# Antibody Fv variants against a putative mannose-6-phosphate isomerase

The target is a putative mannose-6-phosphate isomerase from Micrococcales.

Target sequence: MTNLDDRRADVFSVERPWGDFRSFCQNERATVKVITVNPGQRLSLQTHAQRAEMWTVLDAAPLEVTVGERTWSAEQGELIWVPQGAVHRMANTGDRPARILEVGFGHFDEEDIVRIEDDYARD

Starting Fv, numbered sequentially along each chain: VH: QVQLVQSGAEVKKPGASVKVSCKAFGYTFKYSDMHWVRQAPGQGLEWVGWIWLLIGVTKYAQKFQGRVTMTRDTSISTAYMELSRLRSDDTAVYYCARENNTDEGAGLDVWGQGTMVTVSS VL: DIQMTQSPSSVSASVGDRVTIACRASQDISNFLNWYQQRPGKAPQLLIYAADKLQSGVPSRFSGSGSGTDFTLTINSLQPEDFATYYCQQFNINSVTFGGGTKLEIK

In silico complex, binder last:
């Protein structure tokens, strides 16, 4: 299996007397971000050639997500897999900031962000 | 060269419908959002709505809810706006405009030439 | 809806002058504000996005500033081709609103 296969099966929760935790990845090279999307705003439509991503919604604010040709309202705590090369976008249709945890697998490179307009304008 | 070319002027009677087309050239049509904006003679700009061309999701200004429908045909890179139950105060130039959304912000960076729609009895 | 108020509604200025146009939002819109130029009989053209970012191909004599509720478009060293109407526009995917416009006359 490649490092870029769907990792959502690796996610688990553990309950303890003091509370609980949710584990997303362990002992892997990963790039981890929290992305804040302002009310009424959306990210550019993007792809990544060298990485895949796993998202989870941290806030219960309405957040529309797009992966490939599917667009839906993500729920708090929902795990979302973004395959290598998949078109993706986040849009906040609410009136408060929305936050998503992003775990990137594979090679992270600032230049590996292709906005769809640039990439497909040459075809 | 990136360009939006709209259908020609229309004259309609009150109560009719009009459908304006907007054909895109020089970029990948289906991956953008398209806005429609109108301008009555001598007046300012008024947003009508947007359509996400890939999947057909739309948002309309509240004023137009129930009277406007935005669609597209990705096979011919063409967006459409249909406005029904026309009134004389719908007389305006109707523009299509492409949204350019970057990490630094979003704006309407390419506009069609406009389509005059005249509603008269 | 967010109302956008422009001032002045019109202004006359000479070639070479510095002109400022104000735009006020009815609520905090952060920096999600754009400026457009519309010449008579033509479609609008994007000048400034994100309050202060210059669109590609726009002359550097144009600049934008502000955040929150108060925004300004500045034209330094006015040229004859700058005779046009200018619109501000707040951008929110739930509702997009334009200001009423400012007509700039060269005299």
């Amino acid at each position: 299996m490649t490092n870029l296969d769907d990792r959502r099966a690796d996610v688990f929760s553990v309950e303890r007397p003091w509370g609980d935790f949710r584990s997303f990845c362990q002992n892997e090279r990963a790039t981890v971000k929290v992305i804040t999307v302002n009310p009424g705003q959306r990210l550019s439509l993007q792809t990544h050639a060298q990485r895949a991503e796993m998202w989870t919604v941290l806030d219960a604010a309405p957040l529309e997500v797009t992966v490939g040709e599917r667009t839906w309202s993500a729920e708090q705590g929902e795990l979302i897999w973004v395959p290598q090369g998949a078109v993706h976008r986040m849009a906040n249709t609410g009136d408060r900031p929305a936050r998503i945890l992003e775990v990137g697998f594979g090679h992270f490179d600032e230049e590996d962000i292709v906005r769809i307009e640039d990439d497909y304008a040459r075809d | 060269q990136v360009q939006l070319v709209q259908s020609g002027a229309e004259v309609k009677k009150p109560g009719a419908s009009v459908k304006v087309s907007c054909k895109a050239f020089g970029y990948t049509f289906k991956y953008s959002d398209m806005h429609w904006v109108r301008q009555a003679p001598g007046q300012g700009l008024e947003w009508v709505g947007w359509i996400w061309l890939l999947i057909g999701v739309t948002k309309y200004a509240q004023k137009f809810q129930g009277r406007v429908t935005m669609t597209r045909d990705t096979s011919i890179s063409t967006a459409y706006m249909e406005l029904s139950r026309l009134r004389s105060d719908d007389t305006a130039v109707y523009y299509c405009a492409r949204e350019n959304n970057t990490d630094e912000g979003a704006g309407l960076d390419v506009w069609g030439q406009g389509t005059m729609v005249t509603v008269s009895s | 809806d967010i109302q956008m108020t422009q001032s002045p509604s019109s202004v006359s200025a000479s070639v070479g002058d510095r002109v400022t146009i104000a735009c006020r939002a009815s609520q905090d819109i952060s920096n999600f504000l754009n400026w457009y130029q519309q010449r008579p009989g033509k479609a609008p053209q994007l000048l400034i996005y994100a309050a202060d970012k210059l669109q590609s191909g726009v002359p550097s004599r144009f600049s934008g500033s502000g955040s929150g509720t108060d925004f300004t478009l500045t034209i330094n060293s006015l040229q004859p081709e700058d005779f046009a109407t200018y619109y501000c526009q707040q951008f929110n995917i739930n509702s997009v609103t334009f200001g009423g416009g400012t007509k700039l006359e060269i005299k």

All structures and binding effects here are computed rather than measured, and may not hold in an experiment.

Mutant 1. With heavy Y31K and D33S, the predicted hold on the target is far looser than that of the starting design, which serves as the reference. Heavy Y31 normally rests against target L45, I116 and Y120, while heavy D33 forms salt bridges with target R42 and R89. The mutant cannot be placed reliably, so its contacts are unknown. Removing an acid and adding a lysine plausibly suits this arginine-bearing surface poorly.

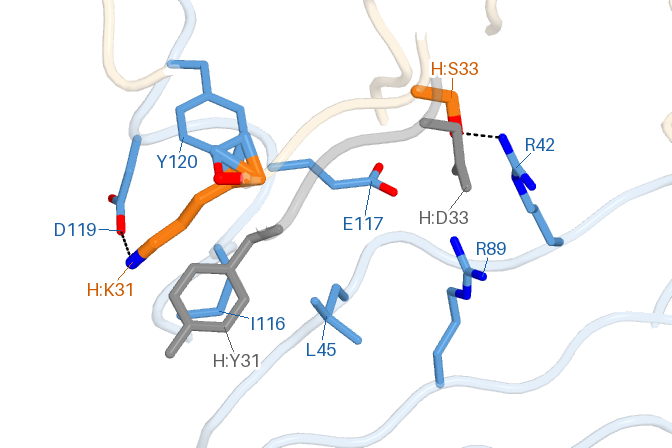
Heavy Y31K and D33S near target R42, L45, R89, I116 and Y120, with old side chains gray, new ones orange and target residues blue. Each close-up shows one of several predicted models, with close polar atoms joined by dashes; the description keeps to bonds found in a majority of the models.

Mutant 2. After heavy D33S and N101R, the Fv is expected to bind much more loosely. Serine again removes the charge that pairs with target R42 and R89, and arginine replaces an amide that hydrogen-bonds to the backbone of target R42. No dependable pose emerges. A long cation beside a target arginine may add to the harm, but its share cannot be separated.

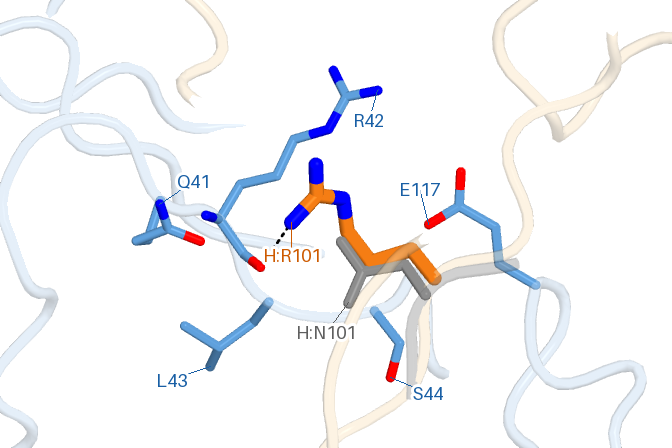
Heavy N101R with target Q41, R42, L43, S44 and E117.

Mutant 3. The computed outcome of heavy D103Q with light F91Y is a loss of binding. In the reference, heavy D103 hydrogen-bonds to target S44 and Q46 and makes a salt bridge with target R115. Glutamine can form hydrogen bonds but lacks the charge, which may explain the loss. Light F91 bonds to target Q41 through its backbone, as tyrosine also could, though the mutant's placement is too uncertain to tell.

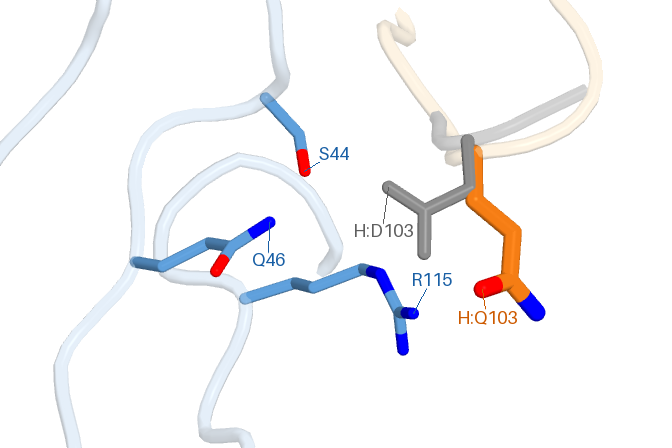
Heavy D103Q with target S44, Q46 and R115.

Mutant 4. The variant carrying heavy Y27Q and light F32T is predicted to associate about as readily as the reference. Heavy Y27 only grazes target A121, whereas the glutamine lies against target D119. Light F32 covers target N38 and Q41, and the smaller threonine reaches only the latter. Heavy D103 also loses its close packing with target R115. These shifts may be minor or may offset each other, and neither substitution is kept.

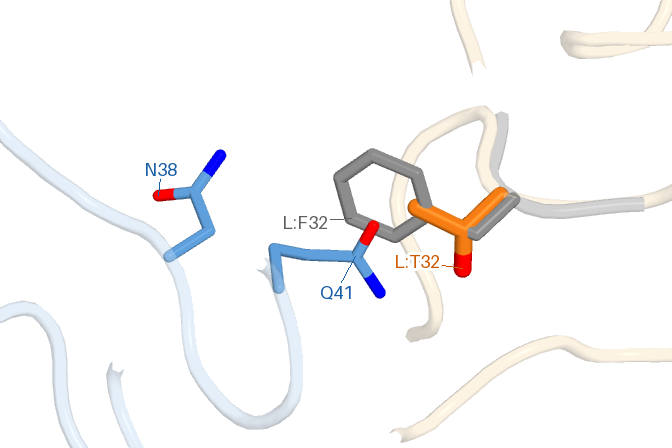
Light F32T beside target N38 and Q41.

Mutant 5. With heavy Y31I and I55A, the modelled grip is neither firmer nor looser, and the reference stays. Heavy I31 retains the tyrosine's contacts with target L45, I116 and Y120 and adds target E117, whose backbone gains a hydrogen bond from heavy T28. Heavy A55 gives up most of the isoleucine's contact with target T71. The patch facing heavy 31 appears to accept a hydrophobic side chain without an aromatic ring.

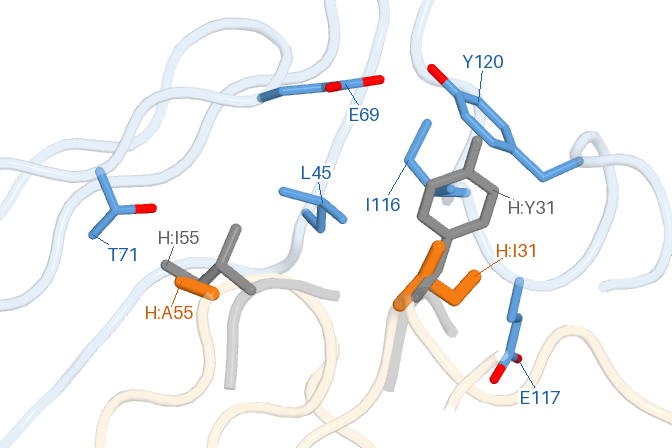
Heavy Y31I and I55A with target L45, T71, I116, E117 and Y120.

Mutant 6. After heavy T102N and light F91M, binding is predicted to be looser. Heavy T102 merely brushes target S44, and light F91 uses its backbone to bond with target Q41. Neither side chain has a clear interface role and the new pose is unreliable, so the contacts do not explain the result. Either residue might help shape its loop.

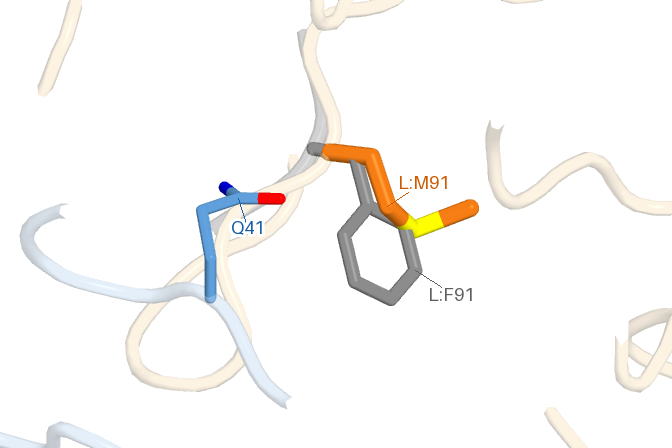
Light F91M beside target Q41.

Mutant 7. The predicted result of light F91N and I93N is a large loss of binding. In the reference, light I93 lies against target G40, R42 and T93, and the backbones of light F91 and I93 bond to target Q41 and G40 respectively. The mutant has no trustworthy pose. Replacing both hydrophobic side chains with small amides could remove packing and unsettle the loop that presents those backbone groups.

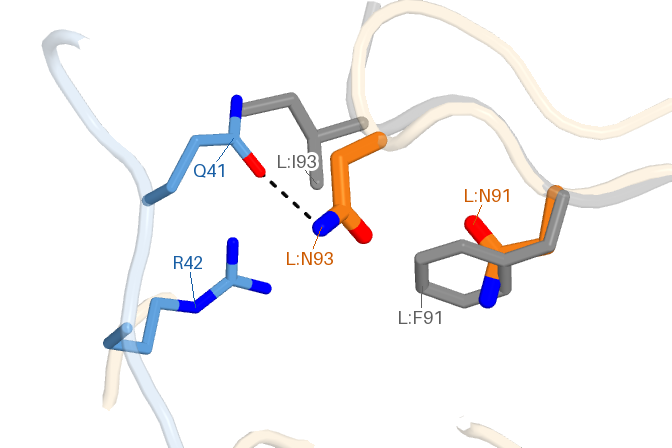
Light I93N and F91N near target Q41 and R42, with the old binder laid onto the new pose.

Mutant 8. An Fv with heavy N101I and light I93M is expected to associate far less readily than the reference. Isoleucine has no polar side-chain group to replace the bond from heavy N101 to the target R42 backbone. Methionine is hydrophobic but more flexible than light I93, and may fit target G40, R42 and T93 less snugly. Both explanations are tentative because the new contacts are unresolved.

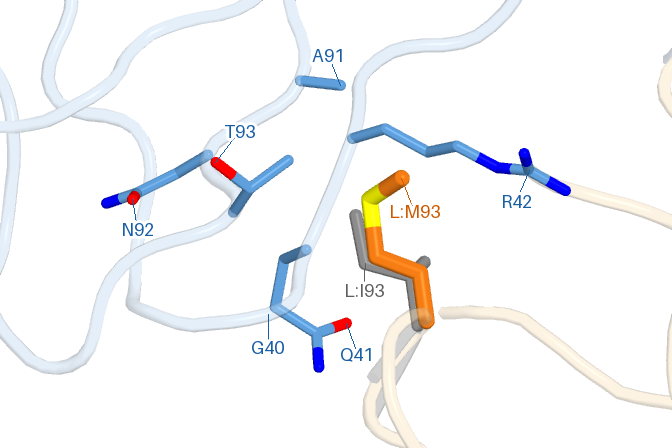
Light I93M with target G40, Q41, R42, A91 and T93.

Mutant 9. Heavy W52F and N100G give a firmer predicted hold than the reference. The phenylalanine keeps the tryptophan's contacts with target L45, T66 and R89, dropping only target T71. Heavy 100 has no persistent target contact before or after, but nearby residues shift. Heavy N101 now bonds to the backbone of target L45 instead of R42, while heavy D103 gains a bond to the target S44 backbone and loses packing against target R115, keeping the salt bridge. Glycine may let CDR-H3 settle differently, although the smaller ring could also contribute. This mutant becomes the reference.

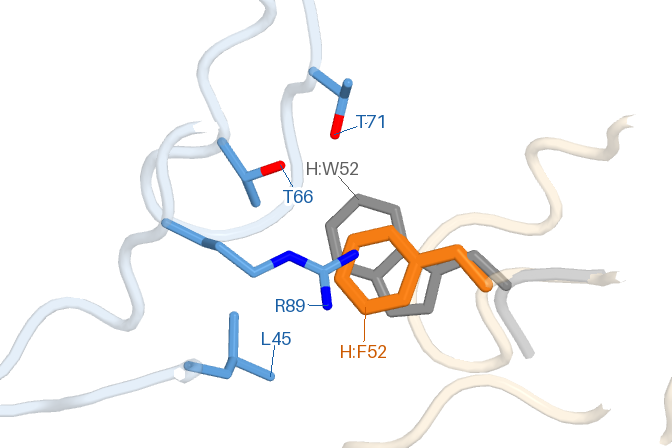
Heavy W52F with target L45, T66, T71 and R89.

Mutant 10. After heavy D33E and D103L, the Fv is predicted to bind much more loosely. Leucine cannot reproduce the hydrogen bonds from heavy D103 to target S44 and Q46, or its salt bridge with target R115. Glutamate preserves the charge at heavy 33, but its extra methylene may misalign it with target R42 and R89. The modelled complex is too uncertain to confirm either effect.

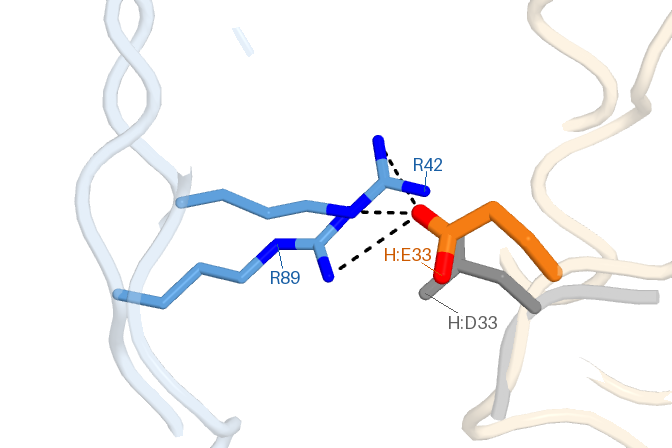
Heavy D33E near target R42 and R89.

Mutant 11. The modelled outcome of heavy H35W and I55K is weaker binding. Heavy I55 sits against target E69 and T71, whereas the lysine leaves target T71 and hydrogen-bonds to the target E69 backbone. Heavy 35 skims target R42 as either residue. Elsewhere, heavy N101 loses its bond to target L45, and heavy D103 loses both bonds to target S44. The bulky tryptophan may be displacing CDR-H3.

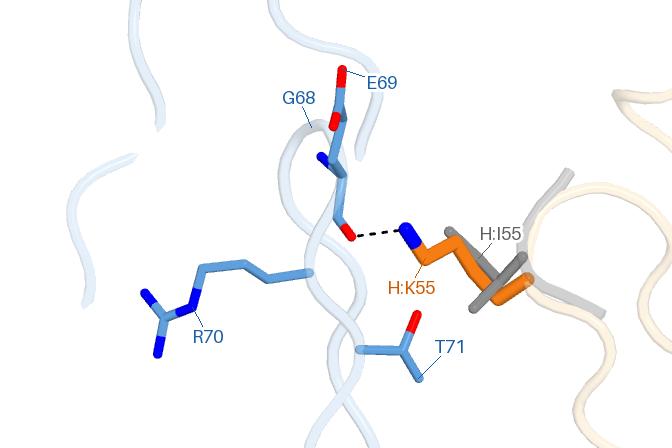
Heavy I55K beside target G68, E69, R70 and T71.

Mutant 12. The heavy T28N and I55T variant is computed to associate more readily than the reference. Heavy T55 keeps the isoleucine's contacts with target E69 and T71, adds target R70, and hydrogen-bonds to target T71. Threonine is branched like isoleucine but carries a hydroxyl, which plausibly suits this polar stretch. Heavy 28 stays peripheral, grazing target I116 before and target I116 and E117 after. The contacts point to heavy T55, though neither substitution is tested alone. Both carry forward into the new reference.

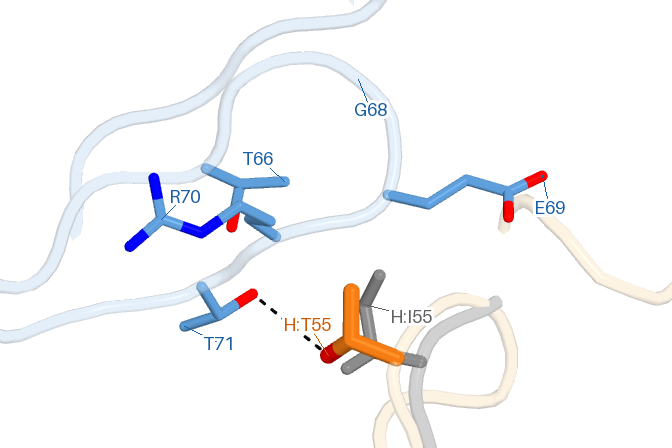
Heavy I55T with target T66, E69, R70 and T71.

Mutant 13. With heavy S32K and N101Y, the predicted grip is far looser. In the reference, heavy N101 nestles against target S44 and L45 and bonds to the backbones of target L45 and I116. Tyrosine retains only the contact with target S44, and heavy D103 loses its packing and hydrogen bonds there. Heavy K32 reaches target E117, where the serine only brushed target L45. The ring seems too large for this polar network, though the lysine may also disturb it.

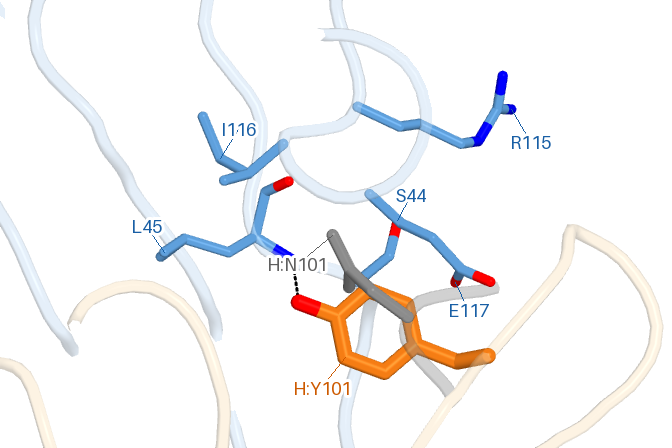
Heavy N101Y with target S44, L45, R115, I116 and E117.

Mutant 14. After heavy N28H and light F91M, looser binding is expected. The histidine leans on target Y120, replacing the asparagine's marginal contacts with target I116 and E117. Light M91 keeps the backbone bond to target Q41, but light I93 loses contact with target T93. Both mutants containing light F91M fare worse, suggesting that the ring supports CDR-L3, although each also carries another substitution.

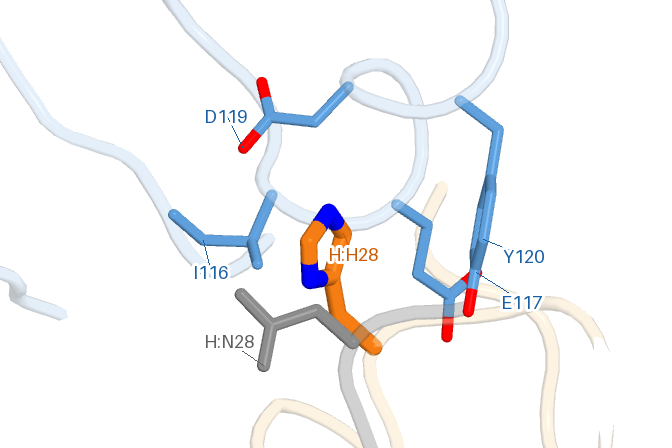
Heavy N28H near target I116, E117, D119 and Y120.

Mutant 15. The computed effect of heavy Y27G and D33P is a large loss of binding. Heavy 27 makes only glancing contact with target Y120 in either form. Heavy P33 still touches target R42, but the salt bridges to target R42 and R89 are gone, and heavy Y31 loses contact with target V87. The missing charge is a likely cause, and proline and glycine may also alter the CDR-H1 backbone.

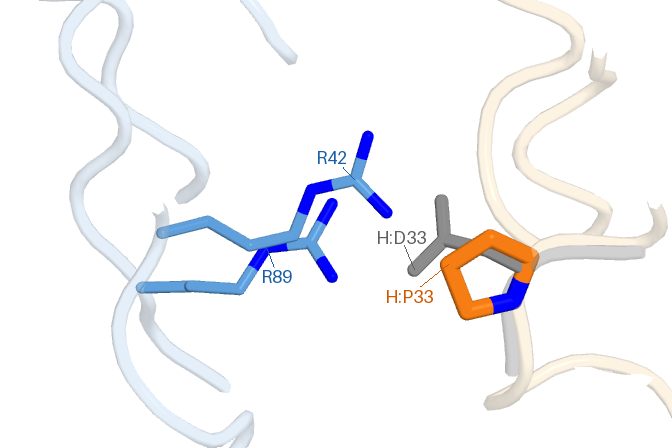
Heavy D33P near target R42 and R89.

Mutant 16. The variant with heavy S32R and light Y49W is predicted to associate less readily than the reference. Heavy 32 trades a faint contact with target L45 for one with target I116, and light 49, in the framework, has no consistent target contact as either residue. Light I93 gains target A91, while heavy Y31 loses packing against target V87 and heavy D103 against target S44. The effect looks indirect, perhaps from a long side chain crowding the heavy loops.

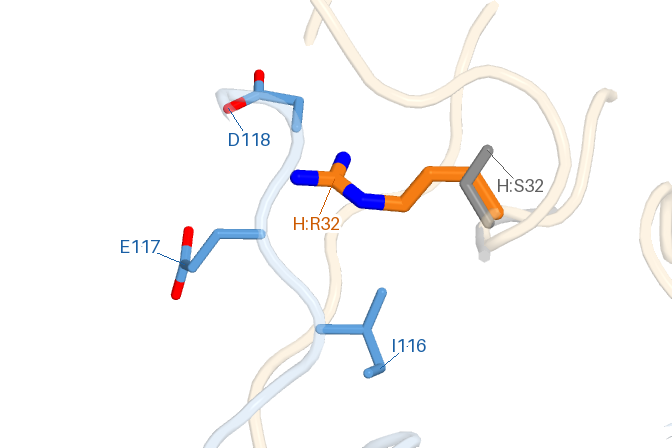
Heavy S32R with target I116, E117 and D118.

The best design overall is mutant 12, which carries heavy T28N, W52F, I55T and N100G. Its predicted binding is far better than that of the starting Fv, and its interface is modelled with moderate confidence.

Final Fv: VH: QVQLVQSGAEVKKPGASVKVSCKAFGYNFKYSDMHWVRQAPGQGLEWVGWIFLLTGVTKYAQKFQGRVTMTRDTSISTAYMELSRLRSDDTAVYYCAREGNTDEGAGLDVWGQGTMVTVSS VL: DIQMTQSPSSVSASVGDRVTIACRASQDISNFLNWYQQRPGKAPQLLIYAADKLQSGVPSRFSGSGSGTDFTLTINSLQPEDFATYYCQQFNINSVTFGGGTKLEIK

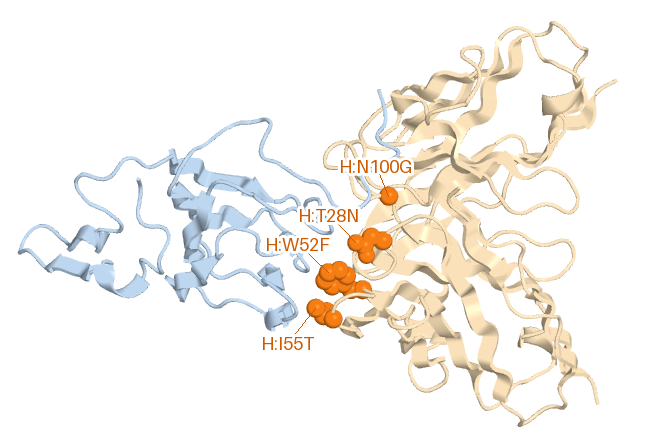
The whole final complex, with the target pale blue, the Fv pale orange and side chains that differ from the start as orange spheres.

The predictions favor acids facing the target's arginines: heavy D33 at target R42 and R89, heavy E99 (never varied) at target R42, and heavy D103 at target R115, S44 and Q46. They also favor a compact amide at heavy 101 to bond with the target backbone. Around this polar core, they prefer a hydrophobic residue at heavy 31, phenylalanine at heavy 52 together with glycine at heavy 100, and threonine at heavy 55 together with asparagine at heavy 28. Light F91 and I93 suit the target loop around G40 and Q41, while heavy 27 and light 32 appear more tolerant.

The predictions argue against replacing heavy D33 or D103, putting bulky side chains at heavy 32, 35 or 101, and altering light F91 or I93. Because substitutions come in pairs throughout, each single-position preference is an inference.